The target is ubiquitin-related modifier 1 from Dikarya, and its sequence is: MGSIASPSLSSSSQLLTITVEFTGGLESIFNNTRKHTLSIPATYPSPSTGEPEPTSVASLVHYLIENVMEDTRQELFVVDGAVRPGILVLINDADWELEGEEKYQIQQGDNILFVSTLHGG
The binder is an antibody Fv, with each chain numbered straight through from its first residue, and its starting sequence is: VH: QVQLKQSGAELMKPGASVKISCKATGYKLITYAIEWVKQRPGHGLEWIGEIDPAGDSINYNEKFKGKATLTADTSSNTAYMQLSSLTSEDSAVYYCARVTHRLVRGTLLELFGFWGQGTSVTVSS VL: DIQLTQSPASLSASVGETVTITCRASGNIDDLLAWYQQKQGKSPQLLVYNADKLADGVPSRFSGSGSGTQYSLKINSLQPEDFGNYYCQHIGDMPYTFGGGTKLELK

Here is the predicted structure of the unmutated complex.
Amino acid sequence: MGSIASPSLSSSSQLLTITVEFTGGLESIFNNTRKHTLSIPATYPSPSTGEPEPTSVASLVHYLIENVMEDTRQELFVVDGAVRPGILVLINDADWELEGEEKYQIQQGDNILFVSTLHGG
Amino acid sequence: QVQLKQSGAELMKPGASVKISCKATGYKLITYAIEWVKQRPGHGLEWIGEIDPAGDSINYNEKFKGKATLTADTSSNTAYMQLSSLTSEDSAVYYCARVTHRLVRGTLLELFGFWGQGTSVTVSS
Amino acid sequence: DIQLTQSPASLSASVGETVTITCRASGNIDDLLAWYQQKQGKSPQLLVYNADKLADGVPSRFSGSGSGTQYSLKINSLQPEDFGNYYCQHIGDMPYTFGGGTKLELK
Repeated sequence: MGSIASPSLSSSSQLLTITVEFTGGLESIFNNTRKHTLSIPATYPSPSTGEPEPTSVASLVHYLIENVMEDTRQELFVVDGAVRPGILVLINDADWELEGEEKYQIQQGDNILFVSTLHGG
Repeated sequence: QVQLKQSGAELMKPGASVKISCKATGYKLITYAIEWVKQRPGHGLEWIGEIDPAGDSINYNEKFKGKATLTADTSSNTAYMQLSSLTSEDSAVYYCARVTHRLVRGTLLELFGFWGQGTSVTVSS
Repeated sequence: DIQLTQSPASLSASVGETVTITCRASGNIDDLLAWYQQKQGKSPQLLVYNADKLADGVPSRFSGSGSGTQYSLKINSLQPEDFGNYYCQHIGDMPYTFGGGTKLELK
């Protein structure tokens, strides 16, 4: 009955399964694919301390650039180390502003949506 | 903490122009669109238009084309609305509001989640 | 463009009463409707979006309902802070349009 005693997956794999979606034209720099089901590390080294910390949206963005983005023009997605202005980020259907933005800790089963709202001049 | 602070009340003569400011603090203006709304006593709320600073996109309610001009200055984190050729019908309280979003059944909703305190414009007769 | 007709235009009620305000759309808006509260001397504040979803921090005595062209805002057990003006808004497409408003006054 107490079978929950052994889901220690964090000790060996430390992977989260999440869905990442791109719309508003962003899908064109991510293999023309709107929906991506990803297995990502549950922890990342902190940029300031080097210590492992839970994977944040900031970590996810870096992962996407390094492992998923096929277009080499990173500035279409990231500017000055942050998601480009004009790209909205929704975490489980809510604006990430309500969840802590780049610092939001990614949870198993999360849906992260990136929407470009940029329009040509 | 997101705040929109608008410029103060204006007493104007007919035919003049007025420029209302909406200064954003707690976020970068370029990130979210700004909506403008008119409220006359007893007449409720009217949407004037939207400016999206990231793409220089501006959408006006047809009723306000030629009356209102929306601009944004991302370096000062401030949006503006200019009203031209003022008449007594332009006497109102004007609000800026910042968009926030929700995704519901595949639809991206634009909600007026944060409002400025309003700017009263009075046009003398 | 969608036109919204609110009723009643004004309403008097006592603290503790339950009131209902309605909003009729000129065409089907598929639940793409928001409600705002504006207290005396203040700016509007979002109460409800997508017809029946409460905005963050809104008390559960508020509820939205409806579909198609007919929508309602219900306020159970009115509190003193609930008096003021209420507006519905079509949120689906531009131009965004508002209802004419309902003034809720203390009896």
Every structure and every verdict on binding here is a computed prediction of interface quality, and no experiment stands behind any of them.

Is the heavy-chain R98S variant worse at binding than the parent sequence, which for now is the starting design? Yes, it is predicted to be worse. R98 sits in CDR-H3, and in the parent it forms a salt bridge with the target's E97, a helix residue. With serine there, the model no longer settles on a trustworthy placement for the complex, so we can't read any new contacts. The likely reason is charge: serine is short and neutral, and it can't replace the positive partner that E97 has lost. The parent sequence stays as it is.

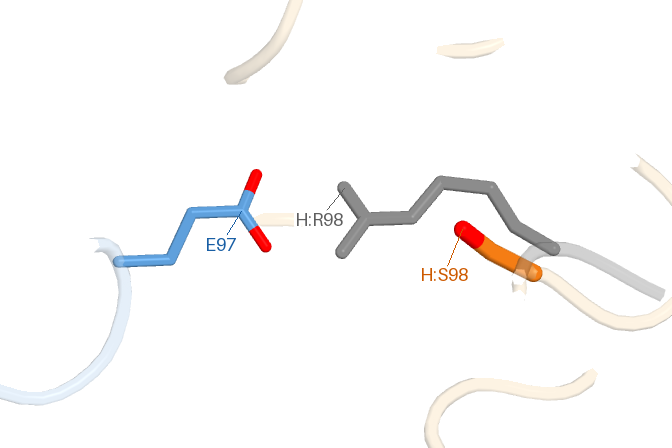
Heavy-chain R98S in close-up, with the old side chain in gray, the new one in orange and the target's E97 in blue. These views use one predicted model apiece and draw its polar contacts as dashes; the discussion ignores those that don't recur across predictions.

Would you be able to tell me whether heavy-chain I30S damages the interface between this binder and the target? Yes, binding likely suffers. I30 belongs to CDR-H1, and its greasy side chain rests against P85 in a loop of the target. S30 makes only slight contact with P85 and its neighbor G86. Serine is smaller and polar, so it probably gives up hydrophobic contact that isoleucine supplies. I30 is kept.

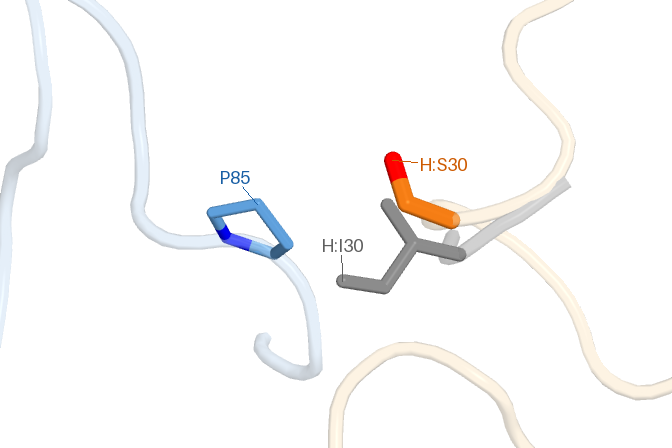
Heavy-chain I30S beside the target's P85.

Could heavy-chain Y27H, I30A, T100K and H101Y together give the binder a tighter hold on the target? No, the predicted hold is much looser. Start with what the parent has at these positions. I30 packs against P85. H101, in CDR-H3, lies on the target's L88 and shares a backbone-to-backbone hydrogen bond with D95. T100 only brushes D95 and E97, and Y27 has no steady contact with the target. In the candidate the predicted placement is too uncertain for us to say what any of the four new residues does. Because the mutations arrive together, we can't say which one does the harm, or whether they share it. None is carried forward.

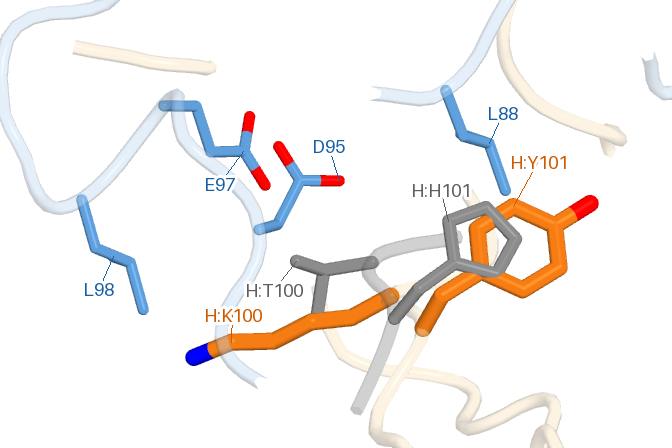
Heavy-chain H101Y and T100K, two of the four mutations, with the target's L88, D95, E97 and L98.

Briefly: heavy-chain R98D and binding? It is predicted to impair it badly. We are back at the CDR-H3 arginine that pairs with the target's E97, and this time the replacement is negatively charged. Again the complex has no reliable predicted placement. Compare this with serine at the same position: serine removes the attraction, while aspartate would also set a negative charge against a negative one. That repulsion plausibly explains why this loss is the larger of the two. R98 remains.

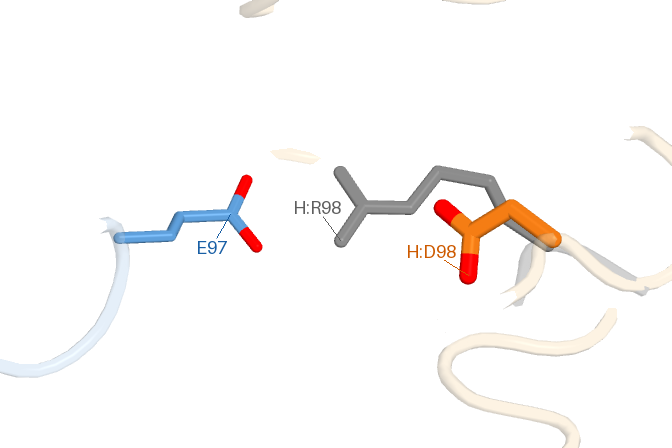
Heavy-chain R98D laid onto the earlier design's pose, near the target's E97.

Any binding penalty from heavy-chain L103M? None is predicted, and no bonus either. L103 is in CDR-H3, where it packs on the target's D93 and is tied to it by a hydrogen bond between the two backbones. M103 does both of these things too. Leucine and methionine are both hydrophobic and similar in size, which probably makes the swap easy to absorb. With nothing gained, the parent sequence keeps its leucine.

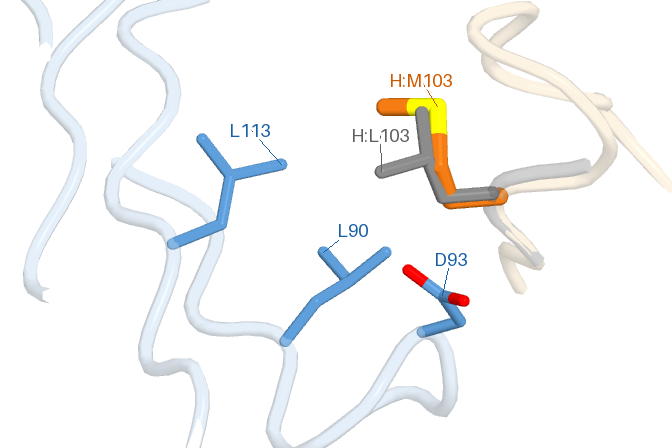
Heavy-chain L103M with the target's L90, D93 and L113.

Is binding impaired by heavy-chain G55S? No, it is predicted to be preserved. G55, in CDR-H2, lies near the end of the target chain and just grazes H119. S55 just grazes L118 instead. One faint contact replaces another, and serine adds so little bulk that a small effect is no surprise. The mutation isn't adopted, so G55 stays.

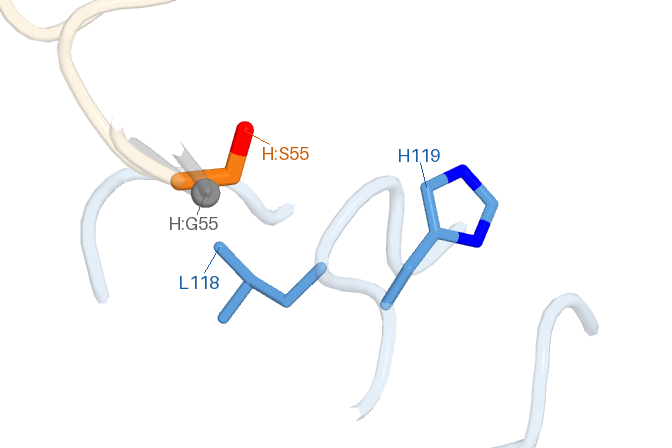
Heavy-chain G55S near the target's L118 and H119.

Is the heavy-chain D52Y variant worse at binding than the parent sequence? No, it is predicted to be better. D52 is another CDR-H2 residue, and in the parent it hardly reaches the target's T117. Y52 packs firmly against that same threonine. Tyrosine's broad aromatic ring offers far more contact surface than aspartate's short, charged side chain, and that is the probable source of the gain. This mutation is carried forward, so from here on the parent sequence has Y52.

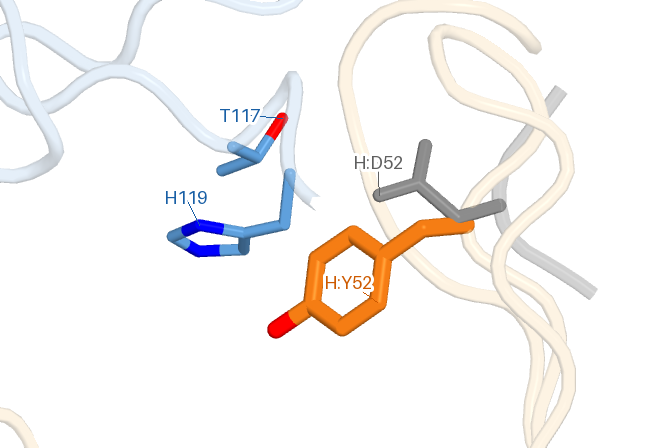
Heavy-chain D52Y with the target's T117 and H119.

Would you be able to tell me whether heavy-chain P53L, R105S, E110K and G113A, made together, damage the interface between this binder and the target? No, binding likely holds at about the same level. P53 is in CDR-H2 and the other three are in CDR-H3, and none of the four has a steady contact with the target before or after the change. There are shifts elsewhere: Y52 gains a hydrogen bond to T117, H101 has a backbone-to-backbone hydrogen bond with D95, and Y32 loses its packing on L88. Those gains and that loss may roughly offset one another, though the contacts can't prove it. The four mutations are left behind.

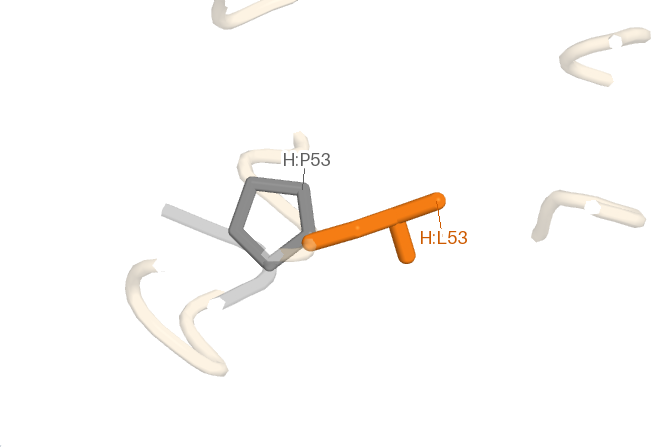
Heavy-chain P53L, one of the four mutations, with no target residue close enough to be drawn.

Could heavy-chain I30V give the binder a tighter hold on the target? No, the predicted hold stays similar. Remember that I30 leans on the target's P85. V30 leans on it as well. Valine is slightly smaller than isoleucine but just as clearly hydrophobic, so the character of the contact likely survives. Isoleucine stays in the parent sequence.

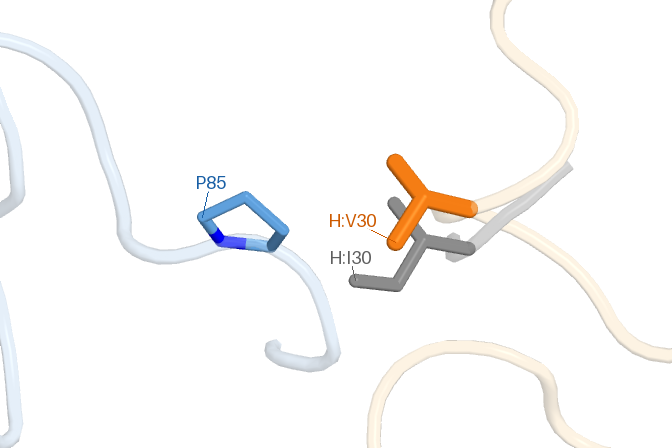
Heavy-chain I30V beside the target's P85.

Briefly: heavy-chain Y32R and binding? It is predicted to improve it. Y32, in CDR-H1, packs on the target's L88 and D95 and has a hydrogen bond to D95. R32 gives up the contact with L88, but it forms a salt bridge with D95 and packs against E97. Nearby, T100 gains a hydrogen bond to E97, and H101 hydrogen-bonds to D95 through its backbone. This patch of the target is acidic, so a positive side chain is a sensible match, and that is the likely reason for the gain. R32 joins Y52 in the parent sequence.

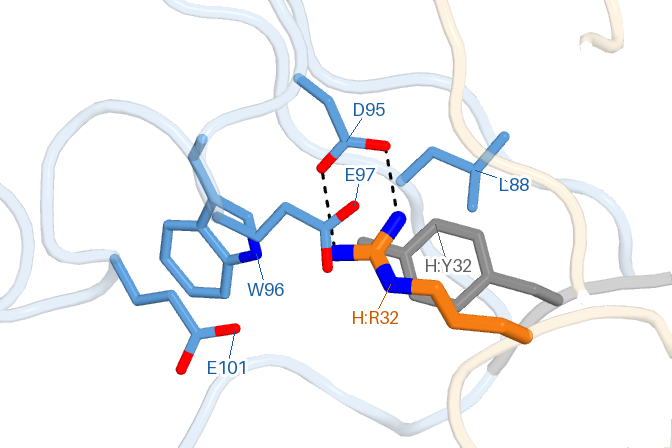
Heavy-chain Y32R with the target's L88, D95, W96, E97 and E101.

Any binding penalty from heavy-chain I30K? Yes, a large one is predicted. Here is the puzzle: K30 still packs on the target's P85, just as I30 does, so the contact alone doesn't explain the loss. What changes is the character of the side chain. Lysine carries a charge that proline can't pair with, and holding that charge against a nonpolar surface is probably costly. I30 is retained.

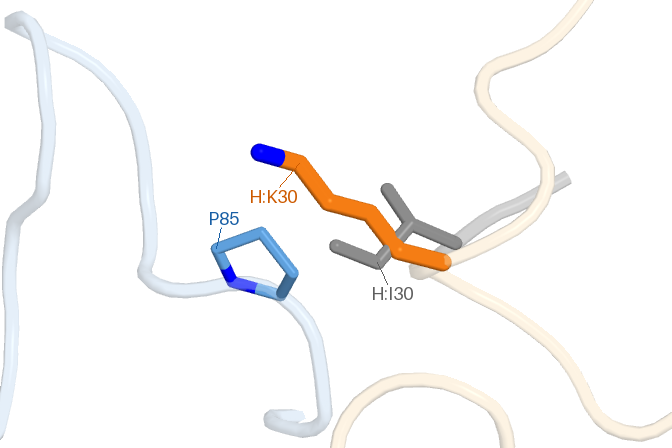
Heavy-chain I30K beside the target's P85.

Is binding impaired by heavy-chain R32A, Y52R, R102Q and L103S in combination? Yes, it is predicted to be severely impaired. R32 loses its salt bridge with D95 and its packing on E97, because A32 has no steady contact with the target. The other three positions look much the same on paper: R52 still packs on T117, Q102 still packs on A94, as R102 does, and S103 keeps both the packing and the backbone hydrogen bond with D93. Elsewhere, T100 loses its hydrogen bond to E97, while R98 adds packing on that residue. The missing charge at position 32 is a reasonable suspect, but with four mutations at once it can't be convicted. All four are dropped.

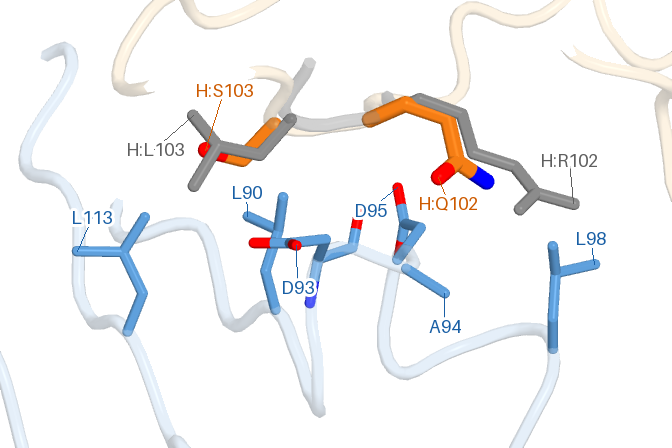
Heavy-chain R102Q and L103S, two of the four mutations, with the target's L90, D93, A94, D95, L98 and L113.

Is the variant with heavy-chain R32K, G55D, S57Y and E110K worse at binding than the parent sequence? No, it is predicted to be better. K32 keeps the salt bridge with D95, though not the packing on E97. In CDR-H2, G55 barely meets L118, whereas D55 packs on it and hydrogen-bonds to H119, both to its backbone and to its side chain. S57 has no steady contact in the parent, while Y57 packs on H119, and Y52 now reaches H119 too. K110 touches nothing on the target, as E110 did before it, and the backbone hydrogen bond from H101 to D95 is lost. The richer contact around H119 may well drive the improvement, but the four mutations aren't separated, so none earns the credit alone. All four are carried forward together.

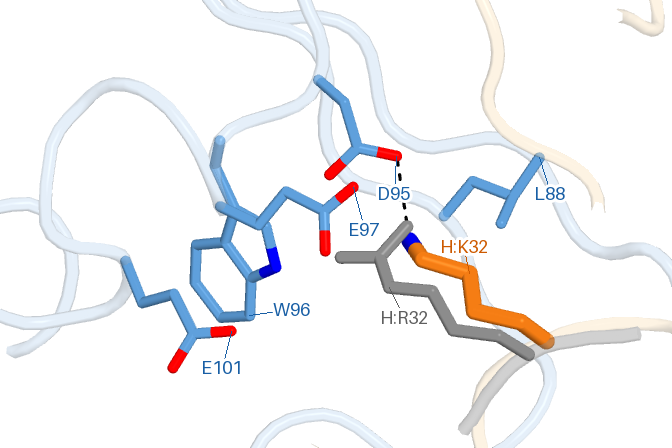
Heavy-chain R32K, one of the four mutations, with the target's L88, D95, W96, E97 and E101.

Would you be able to tell me whether heavy-chain A33S damages the interface between this binder and the target? No, binding likely holds. A33 is in CDR-H1 but has no steady contact with the target, and neither does S33. The change is also small, a slightly larger and more polar side chain, so a neutral result is easy to accept. A33 stays.

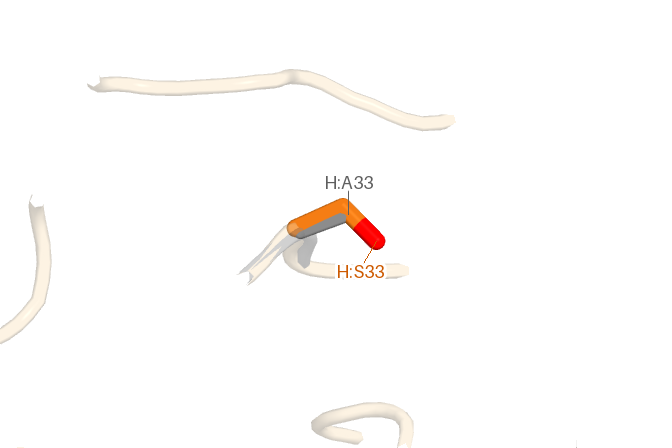
Heavy-chain A33S, with no target residue close enough to be drawn.

Could heavy-chain T31S give the binder a tighter hold on the target? No, the predicted hold stays similar. T31, also in CDR-H1, only skims the target's L88, and S31 does the same. The two side chains are both small and polar, so there is little here to win or lose. T31 is kept.

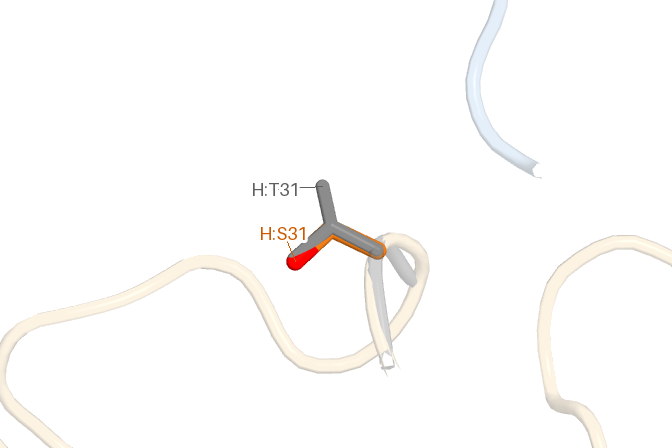
Heavy-chain T31S, with no target residue close enough to be drawn.

So the best design overall is the parent sequence as it now stands, with heavy-chain Y32K, D52Y, G55D, S57Y and E110K relative to the start. It is predicted to bind far better than the starting design, and its modelled interface is a confident one. Its sequence is: VH: QVQLKQSGAELMKPGASVKISCKATGYKLITKAIEWVKQRPGHGLEWIGEIYPADDYINYNEKFKGKATLTADTSSNTAYMQLSSLTSEDSAVYYCARVTHRLVRGTLLKLFGFWGQGTSVTVSS VL: DIQLTQSPASLSASVGETVTITCRASGNIDDLLAWYQQKQGKSPQLLVYNADKLADGVPSRFSGSGSGTQYSLKINSLQPEDFGNYYCQHIGDMPYTFGGGTKLELK

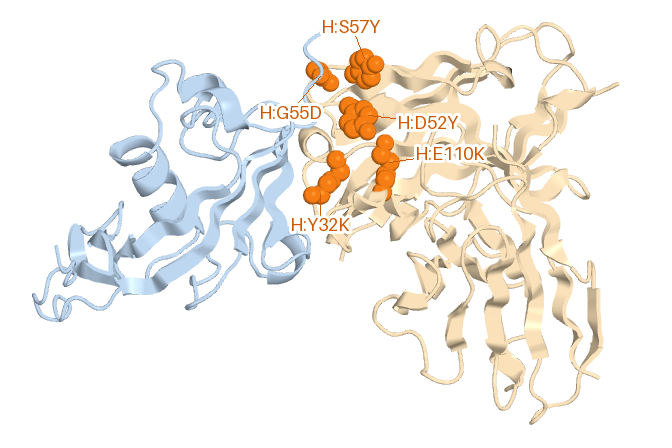
The whole final complex, with the target in pale blue, the binder in pale orange and the side chains that differ from the start as orange spheres.

What, then, does this target want from a binder? The predictions favor a heavy chain that does three jobs, since the contacts we have followed all come from that chain.

First, answer the acidic patch with positive charge. Arginine at 98 pairs with E97, and both serine and aspartate there are predicted to hurt, aspartate more. At 32, arginine is favored over tyrosine for meeting D95. Lysine keeps that salt bridge, but it is tested only alongside other mutations, so its own merit is unsettled.

Second, give P85 a hydrophobic neighbor. At position 30, isoleucine and valine serve about equally well, serine is worse, and lysine is much worse even though it stays in contact. Touching the target isn't enough if the chemistry is wrong.

Third, cover the stretch from T117 to H119 with CDR-H2. Tyrosine at 52 is favored over aspartate in a clean single change. Aspartate at 55 and tyrosine at 57 add contacts to L118 and H119, but their benefit is shown only as part of a group.

Around these, L103 holds D93 and tolerates methionine, while H101 packs on L88 and L108 on L90, which makes them sensible residues to leave alone. Avoid negative charge facing E97, avoid charge against P85, and don't expect much from small changes at positions that hardly meet the target.